Substitutions in a minibinder against a Uma2 family endonuclease

The binder covered a patch of the Uma2 family endonuclease from Ferruginibacter sp. where a largely hydrophobic helical face lay beside strands, with charged side chains at the margins. Nothing was measured in a laboratory: every structure and every effect described here was a computer prediction.

Target sequence: MNPLTEHRKFETVEEYLAFEEKSEVRHEYYLENLIEMSGTSYNHNNLVFYLSAFFRYNLQRLEYKISSEQVKLFIGSENIFFYPDVMVALPEEHQYYSTQPVLIAEVLSESTRKFDMIDKFIQYQKLDTLQYYLLVEPDKYLVILYKKAAEGDWQSNTFTAITDTIDLPKFNISIALKDIYEA

Starting binder, 72 residues: MSLEEKVAEEMEDVFEEIYDEIKDDDDDDDDDDDDVEYFELIAIAPLPLYKKFKNDPEKLEIFKELFEELMN

At the start, I42, P46 and Y50 on the binder's second helix lay along target M117, I118, F121, I122 and Q125, while binder A43, L47 and K51 reached the strands. From the third helix, binder F63, K64 and F67 gathered around target I118, and binder E68 and M71 rested against target K114. Each step was made on, and compared with, the best design so far, called the template.

1. E68W was predicted to leave binding about the same. On the third helix, the glutamate had rested against target K114. Tryptophan kept that contact, extended to target I118 and formed a hydrogen bond with target D119. These additions brought no clear benefit, and the starting design remained the template.

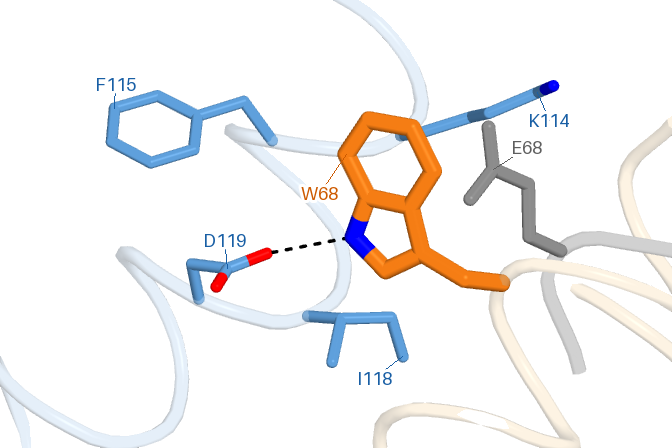
E68W beside target K114, F115, I118 and D119, with the old side chain in gray, the new one in orange and target residues in blue. Here and below, any dashes link polar atoms that lie close in one sampled model; the text follows the consensus of the predictions, so the two can differ.

2. F63H was predicted to impair binding. The phenylalanine, also on the third helix, had leaned on target I118, and with histidine the binder could not be placed reliably. A smaller, more polar ring was probably a poorer partner for that aliphatic side chain. The template kept F63.

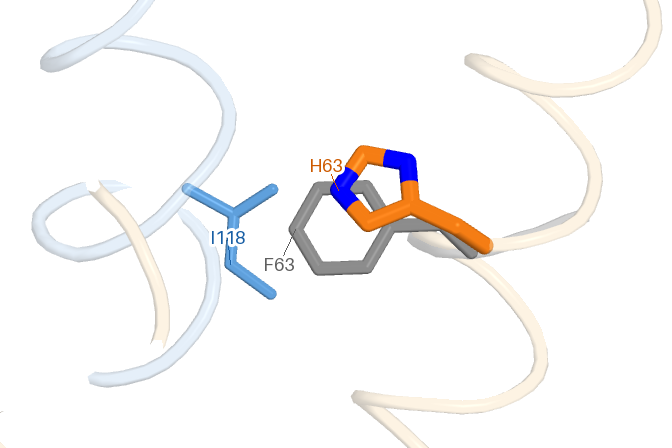
F63H shown with target I118.

3. K64E+E68Q was predicted to impair binding greatly and was discarded. Binder K64 had lain across target I118 and I122, and E68 against target K114, but the variant had no dependable binding position. Glutamate shortened the hydrocarbon stretch at position 64 and reversed its charge near target D119. That may have mattered, although the two substitutions were not separated.

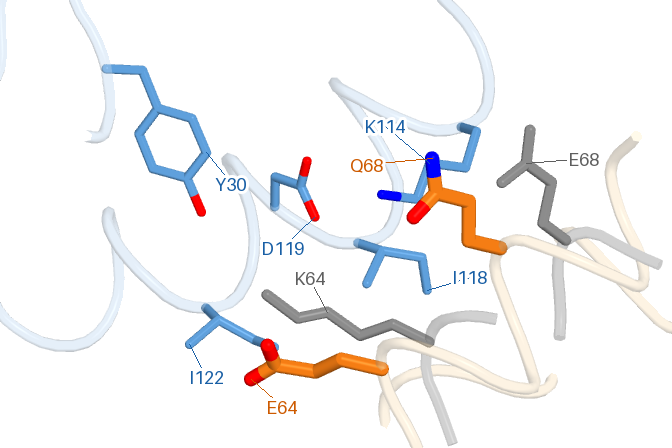
K64E+E68Q shown with target K114, I118, D119 and I122.

4. With F67Y, binding was predicted to be severely impaired. This third-helix phenylalanine had sat against target I118, and adding a hydroxyl left the arrangement of the complex uncertain. A hydroxyl is costly to bury without a hydrogen-bond partner, which may explain why tyrosine did not suit this nonpolar spot. F67 stayed.

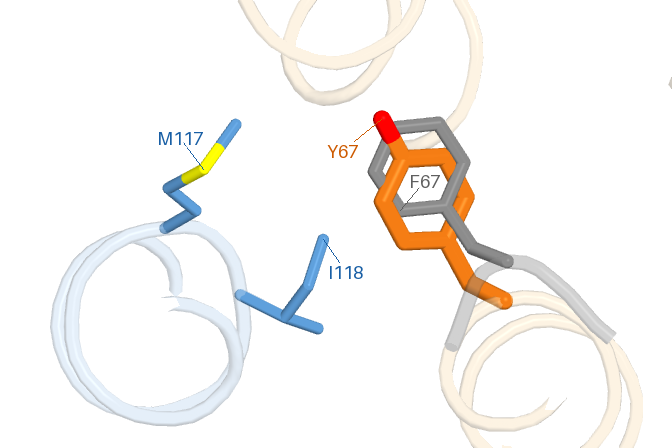
F67Y next to target M117 and I118.

5. F39Y+E68P was predicted to impair binding sharply, leaving the template unchanged. Binder F39, on the second helix, had made no consistent contact, whereas E68 had touched target K114. No trustworthy placement emerged for the variant. Proline lacks the backbone hydrogen that helices use for bonding and could have distorted the third helix, but a contribution from the tyrosine could not be excluded.

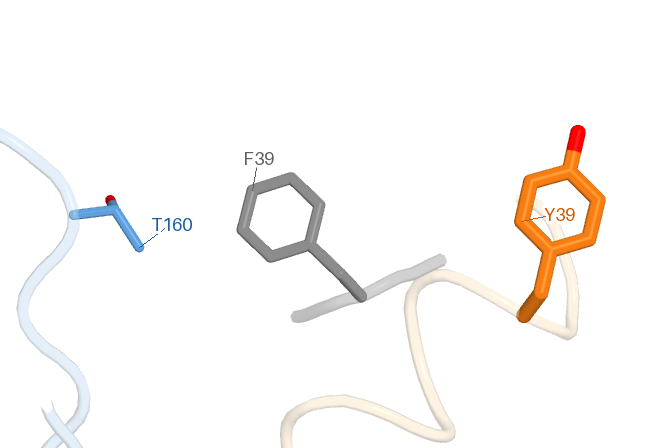
F39Y near target T160, with the variant superimposed on the earlier design's pose.

6. P46F was predicted to improve binding greatly. Proline in the second helix had contacted target I118 and F121, and phenylalanine met the same residues with a broad aromatic ring. Elsewhere, binder Y50 gained a hydrogen bond to target Q125, E40 reached target T160, and E68 reached target I118. The ring probably filled this hydrophobic site more fully, and removing proline may also have steadied the helix. This variant became the template.

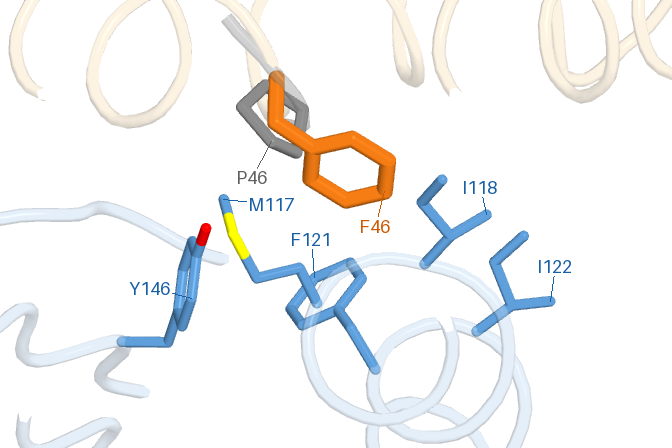
P46F among target M117, I118, F121, I122 and Y146.

7. V36D+N72D was predicted to impair binding strongly and was not kept. Binder V36, on the second helix, had lacked a regular partner, while aspartate there formed a salt bridge with target K140. At the binder's tip, the hydrogen bond from N72 to target K114 became a salt bridge, and the backbone of E68 also bonded to that lysine. These contacts did not explain the loss, though exposed salt bridges often yield little because water competes for both partners.

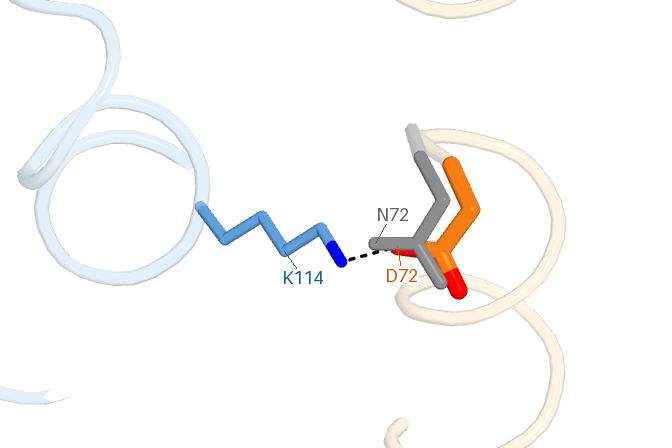
N72D beside target K114.

8. For I44K, the prediction was improved binding. Isoleucine on the second helix had only grazed target T158, whereas lysine settled against this strand residue. Its longer, flexible chain plausibly reached the threonine more easily while leaving the charged end in water. The template now carried P46F+I44K.

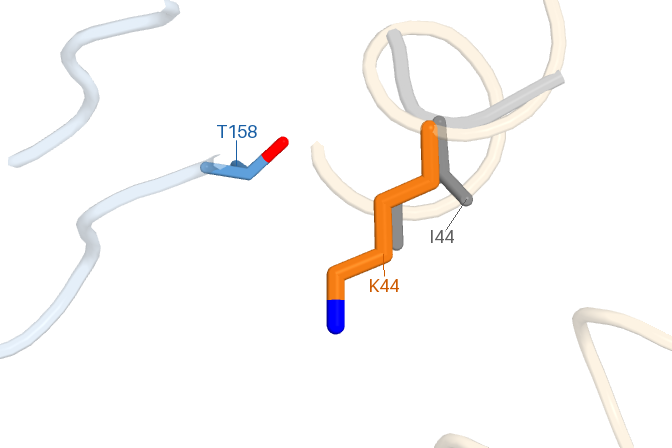
I44K shown with target T158.

9. E68H was predicted to impair binding substantially. Glutamate had contacted target K114 and I118 while lying near the similarly charged target D119. Histidine kept the packing and hydrogen-bonded to that aspartate, and binder F46 gained target I122. However, binder Y50 lost target F121 and its hydrogen bond to target Q125, and K64 lost target I118. The local gain may have shifted the binder at the expense of more valuable contacts. E68 was retained.

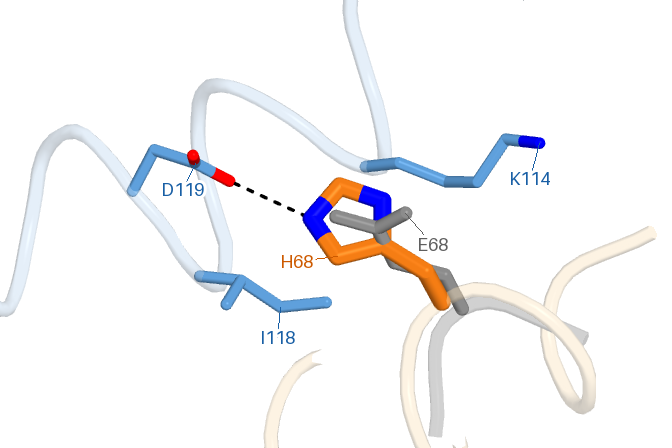
E68H alongside target K114, I118 and D119.

10. I42A brought a large predicted impairment of binding and was dropped. Isoleucine and alanine alike only brushed target M117 from the second helix, so the changes lay elsewhere. Binder F39 left target K140 for target L108, M117 and I144, while E40 lost target T160 and L47 lost target S156. The isoleucine's bulk seemed to hold its neighbors in position despite its marginal direct contact.

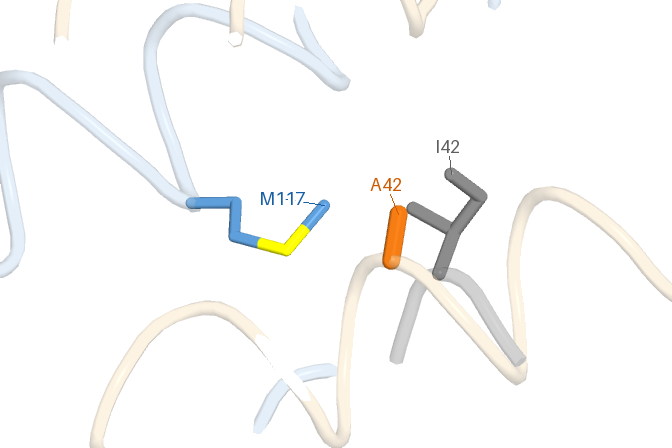
I42A next to target M117.

11. E40T made no appreciable difference to predicted binding. Glutamate on the second helix had rested on target T160, and the shorter threonine merely skimmed target L142, T158 and T160. This suggested that the glutamate's charge and length contributed little here. The template kept E40.

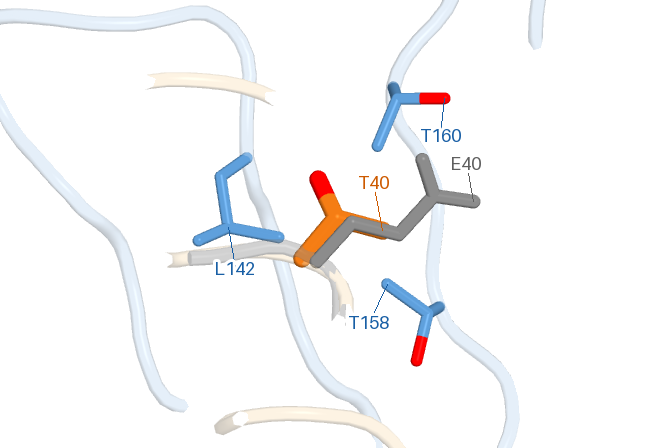
E40T facing target L142, T158 and T160.

12. A43G was predicted to impair binding severely. The alanine's methyl group had pointed from the second helix onto target I144, and without it the binder had no reliable position. Glycine probably left a gap against the strand, loosened the helix, or both. A43 stayed in the template.

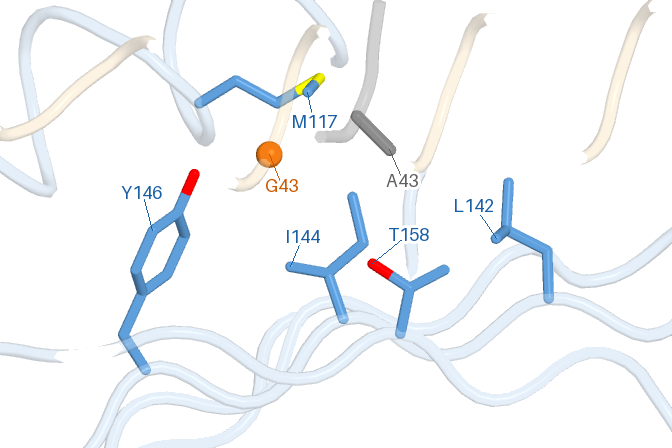
A43G with target M117, L142, I144, Y146 and T158.

13. F46Y was predicted to impair binding greatly and was set aside. In this template, phenylalanine contacted target I118, F121 and Y146. Tyrosine traded target Y146 for target M117 and hydrogen-bonded to the backbone of target I118, while binder Y50 lost target F121 and its bond to target Q125. Accommodating the hydroxyl apparently displaced the ring and disturbed the next turn of the helix.

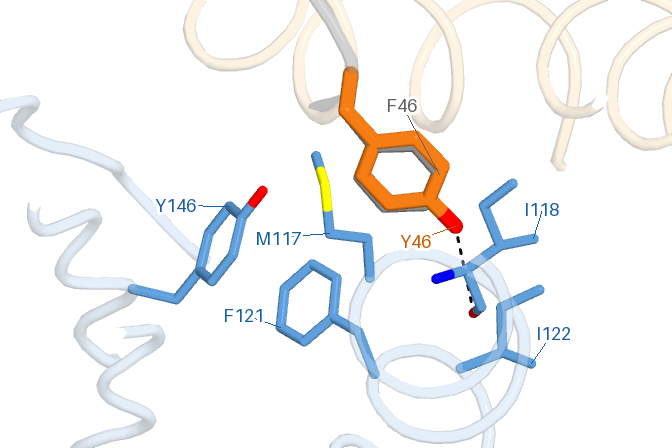
F46Y among target M117, I118, F121, I122 and Y146.

14. With M71D, a steep impairment of binding was predicted. Methionine at the end of the third helix had stretched across target R113, K114, M117 and I118, but aspartate scarcely reached even K114. Binder N72 lost its hydrogen bond to that lysine, although the backbone of E68 gained one. Despite the positive charges nearby, this site appeared to favor nonpolar bulk over a short acid. The template was unchanged.

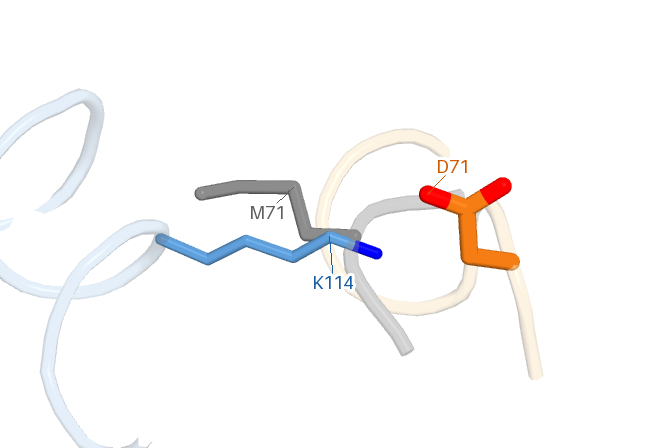
M71D near target K114, with the old binder superimposed on the new pose.

15. Together, E40N+M71L were predicted to improve binding. Asparagine preserved the glutamate's contact with target T160 and added a hydrogen bond to target T158. Binder K44 also bonded to target T158, and V36 reached target T160. Leucine kept the methionine's contacts with target K114 and M117 but gave up target R113 and I118. The benefit could have come from better polar pairing at the strand, from a less flexible hydrophobic side chain, or from both. The pair entered the template.

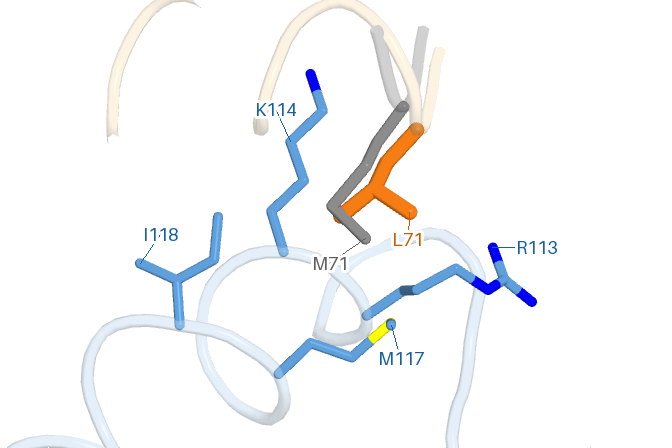
M71L beside target R113, K114, M117 and I118.

16. V36D+E68K was predicted to impair binding strongly and was not carried forward. Lysine kept the glutamate's packing and turned its repulsion with target D119 into a salt bridge, and binder F39, F46 and L71 gained hydrophobic contacts. Aspartate, however, gave up the valine's hold on target K140 and T160, while binder N40 lost target T160 and K44 lost target T158. Loosening this edge may have outweighed the gains. V36D had also been part of step 7 but was never tried alone.

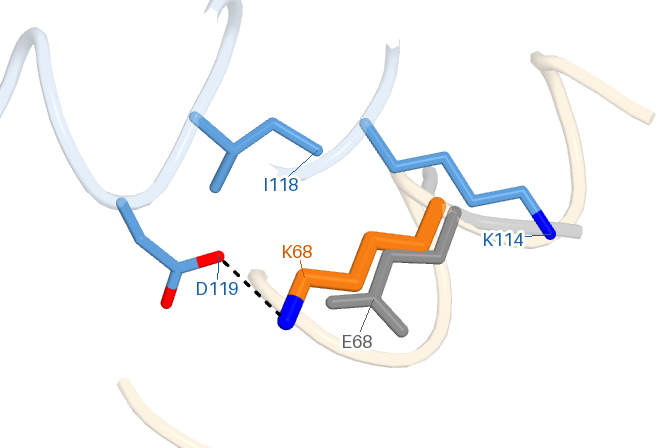
E68K shown with target K114, I118 and D119.

17. F39M was predicted to impair binding by a wide margin. Phenylalanine had lain against target K140 in a loop, whereas methionine turned toward target M117 and L142. Binder N40 slid from target T160 onto T158, and K44 lost both its packing and its hydrogen bond with target T158. New contacts from the backbone of binder A43 to target Y146, and from F46 to target I122, did not compensate. The ring may have helped align this end of the helix, and F39 was kept.

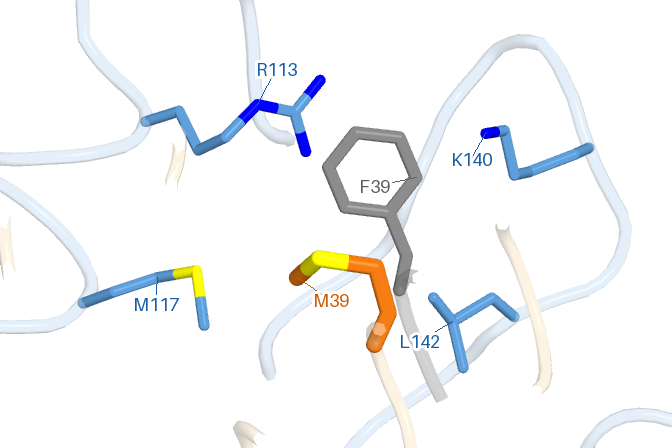
F39M with target R113, M117, K140 and L142.

The best design overall was the template from step 15, carrying E40N+I44K+P46F+M71L. It was predicted to bind far better than the starting design, and its interface was modelled with confidence.

Final sequence: MSLEEKVAEEMEDVFEEIYDEIKDDDDDDDDDDDDVEYFNLIAKAFLPLYKKFKNDPEKLEIFKELFEELLN

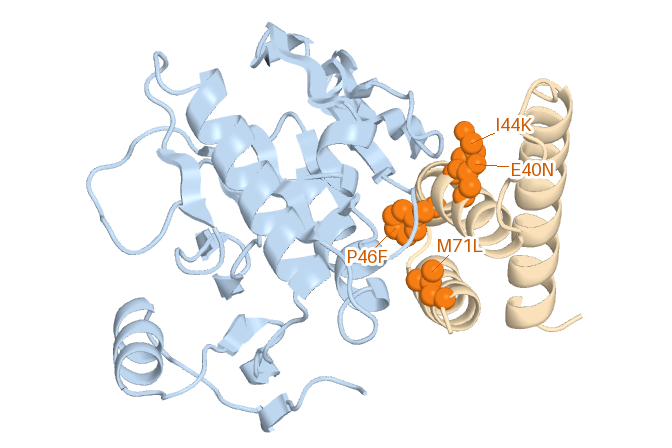
The whole final complex, with the target in pale blue, the binder in pale orange and the side chains that differ from the start as orange spheres.

The predictions favored a hydrophobic center around target I118 and F121, with phenylalanine at binder positions 46 and 67, and at 63 nearby. Binder L47 spanned from target F121 to the strands, the small A43 fitted against target I144, and a nonpolar side chain at 71 covered target K114 and M117. Binder F39 and I42 mattered more than their modest contacts suggested.

Around that center, the favored design had polar partners: binder N40 and K44 for target T158, Y50 for target Q125, K51 for target D153, K64 for target D119, and N72 for target K114. Y50, K51 and L47 were never substituted, so their roles rested on modelled contacts alone.

The predictions argued against hydroxyls on the rings at binder positions 46 and 67, histidine at 63 or 68, methionine at 39, smaller residues at 42 and 43, and aspartate at 71 and possibly 36. No substitution at 68 improved predicted binding, even when it bonded to target D119. A new hydrogen bond or salt bridge was a poor guide by itself, especially when it came at the cost of binder Y50's hold on the target helix or K44's on the strand.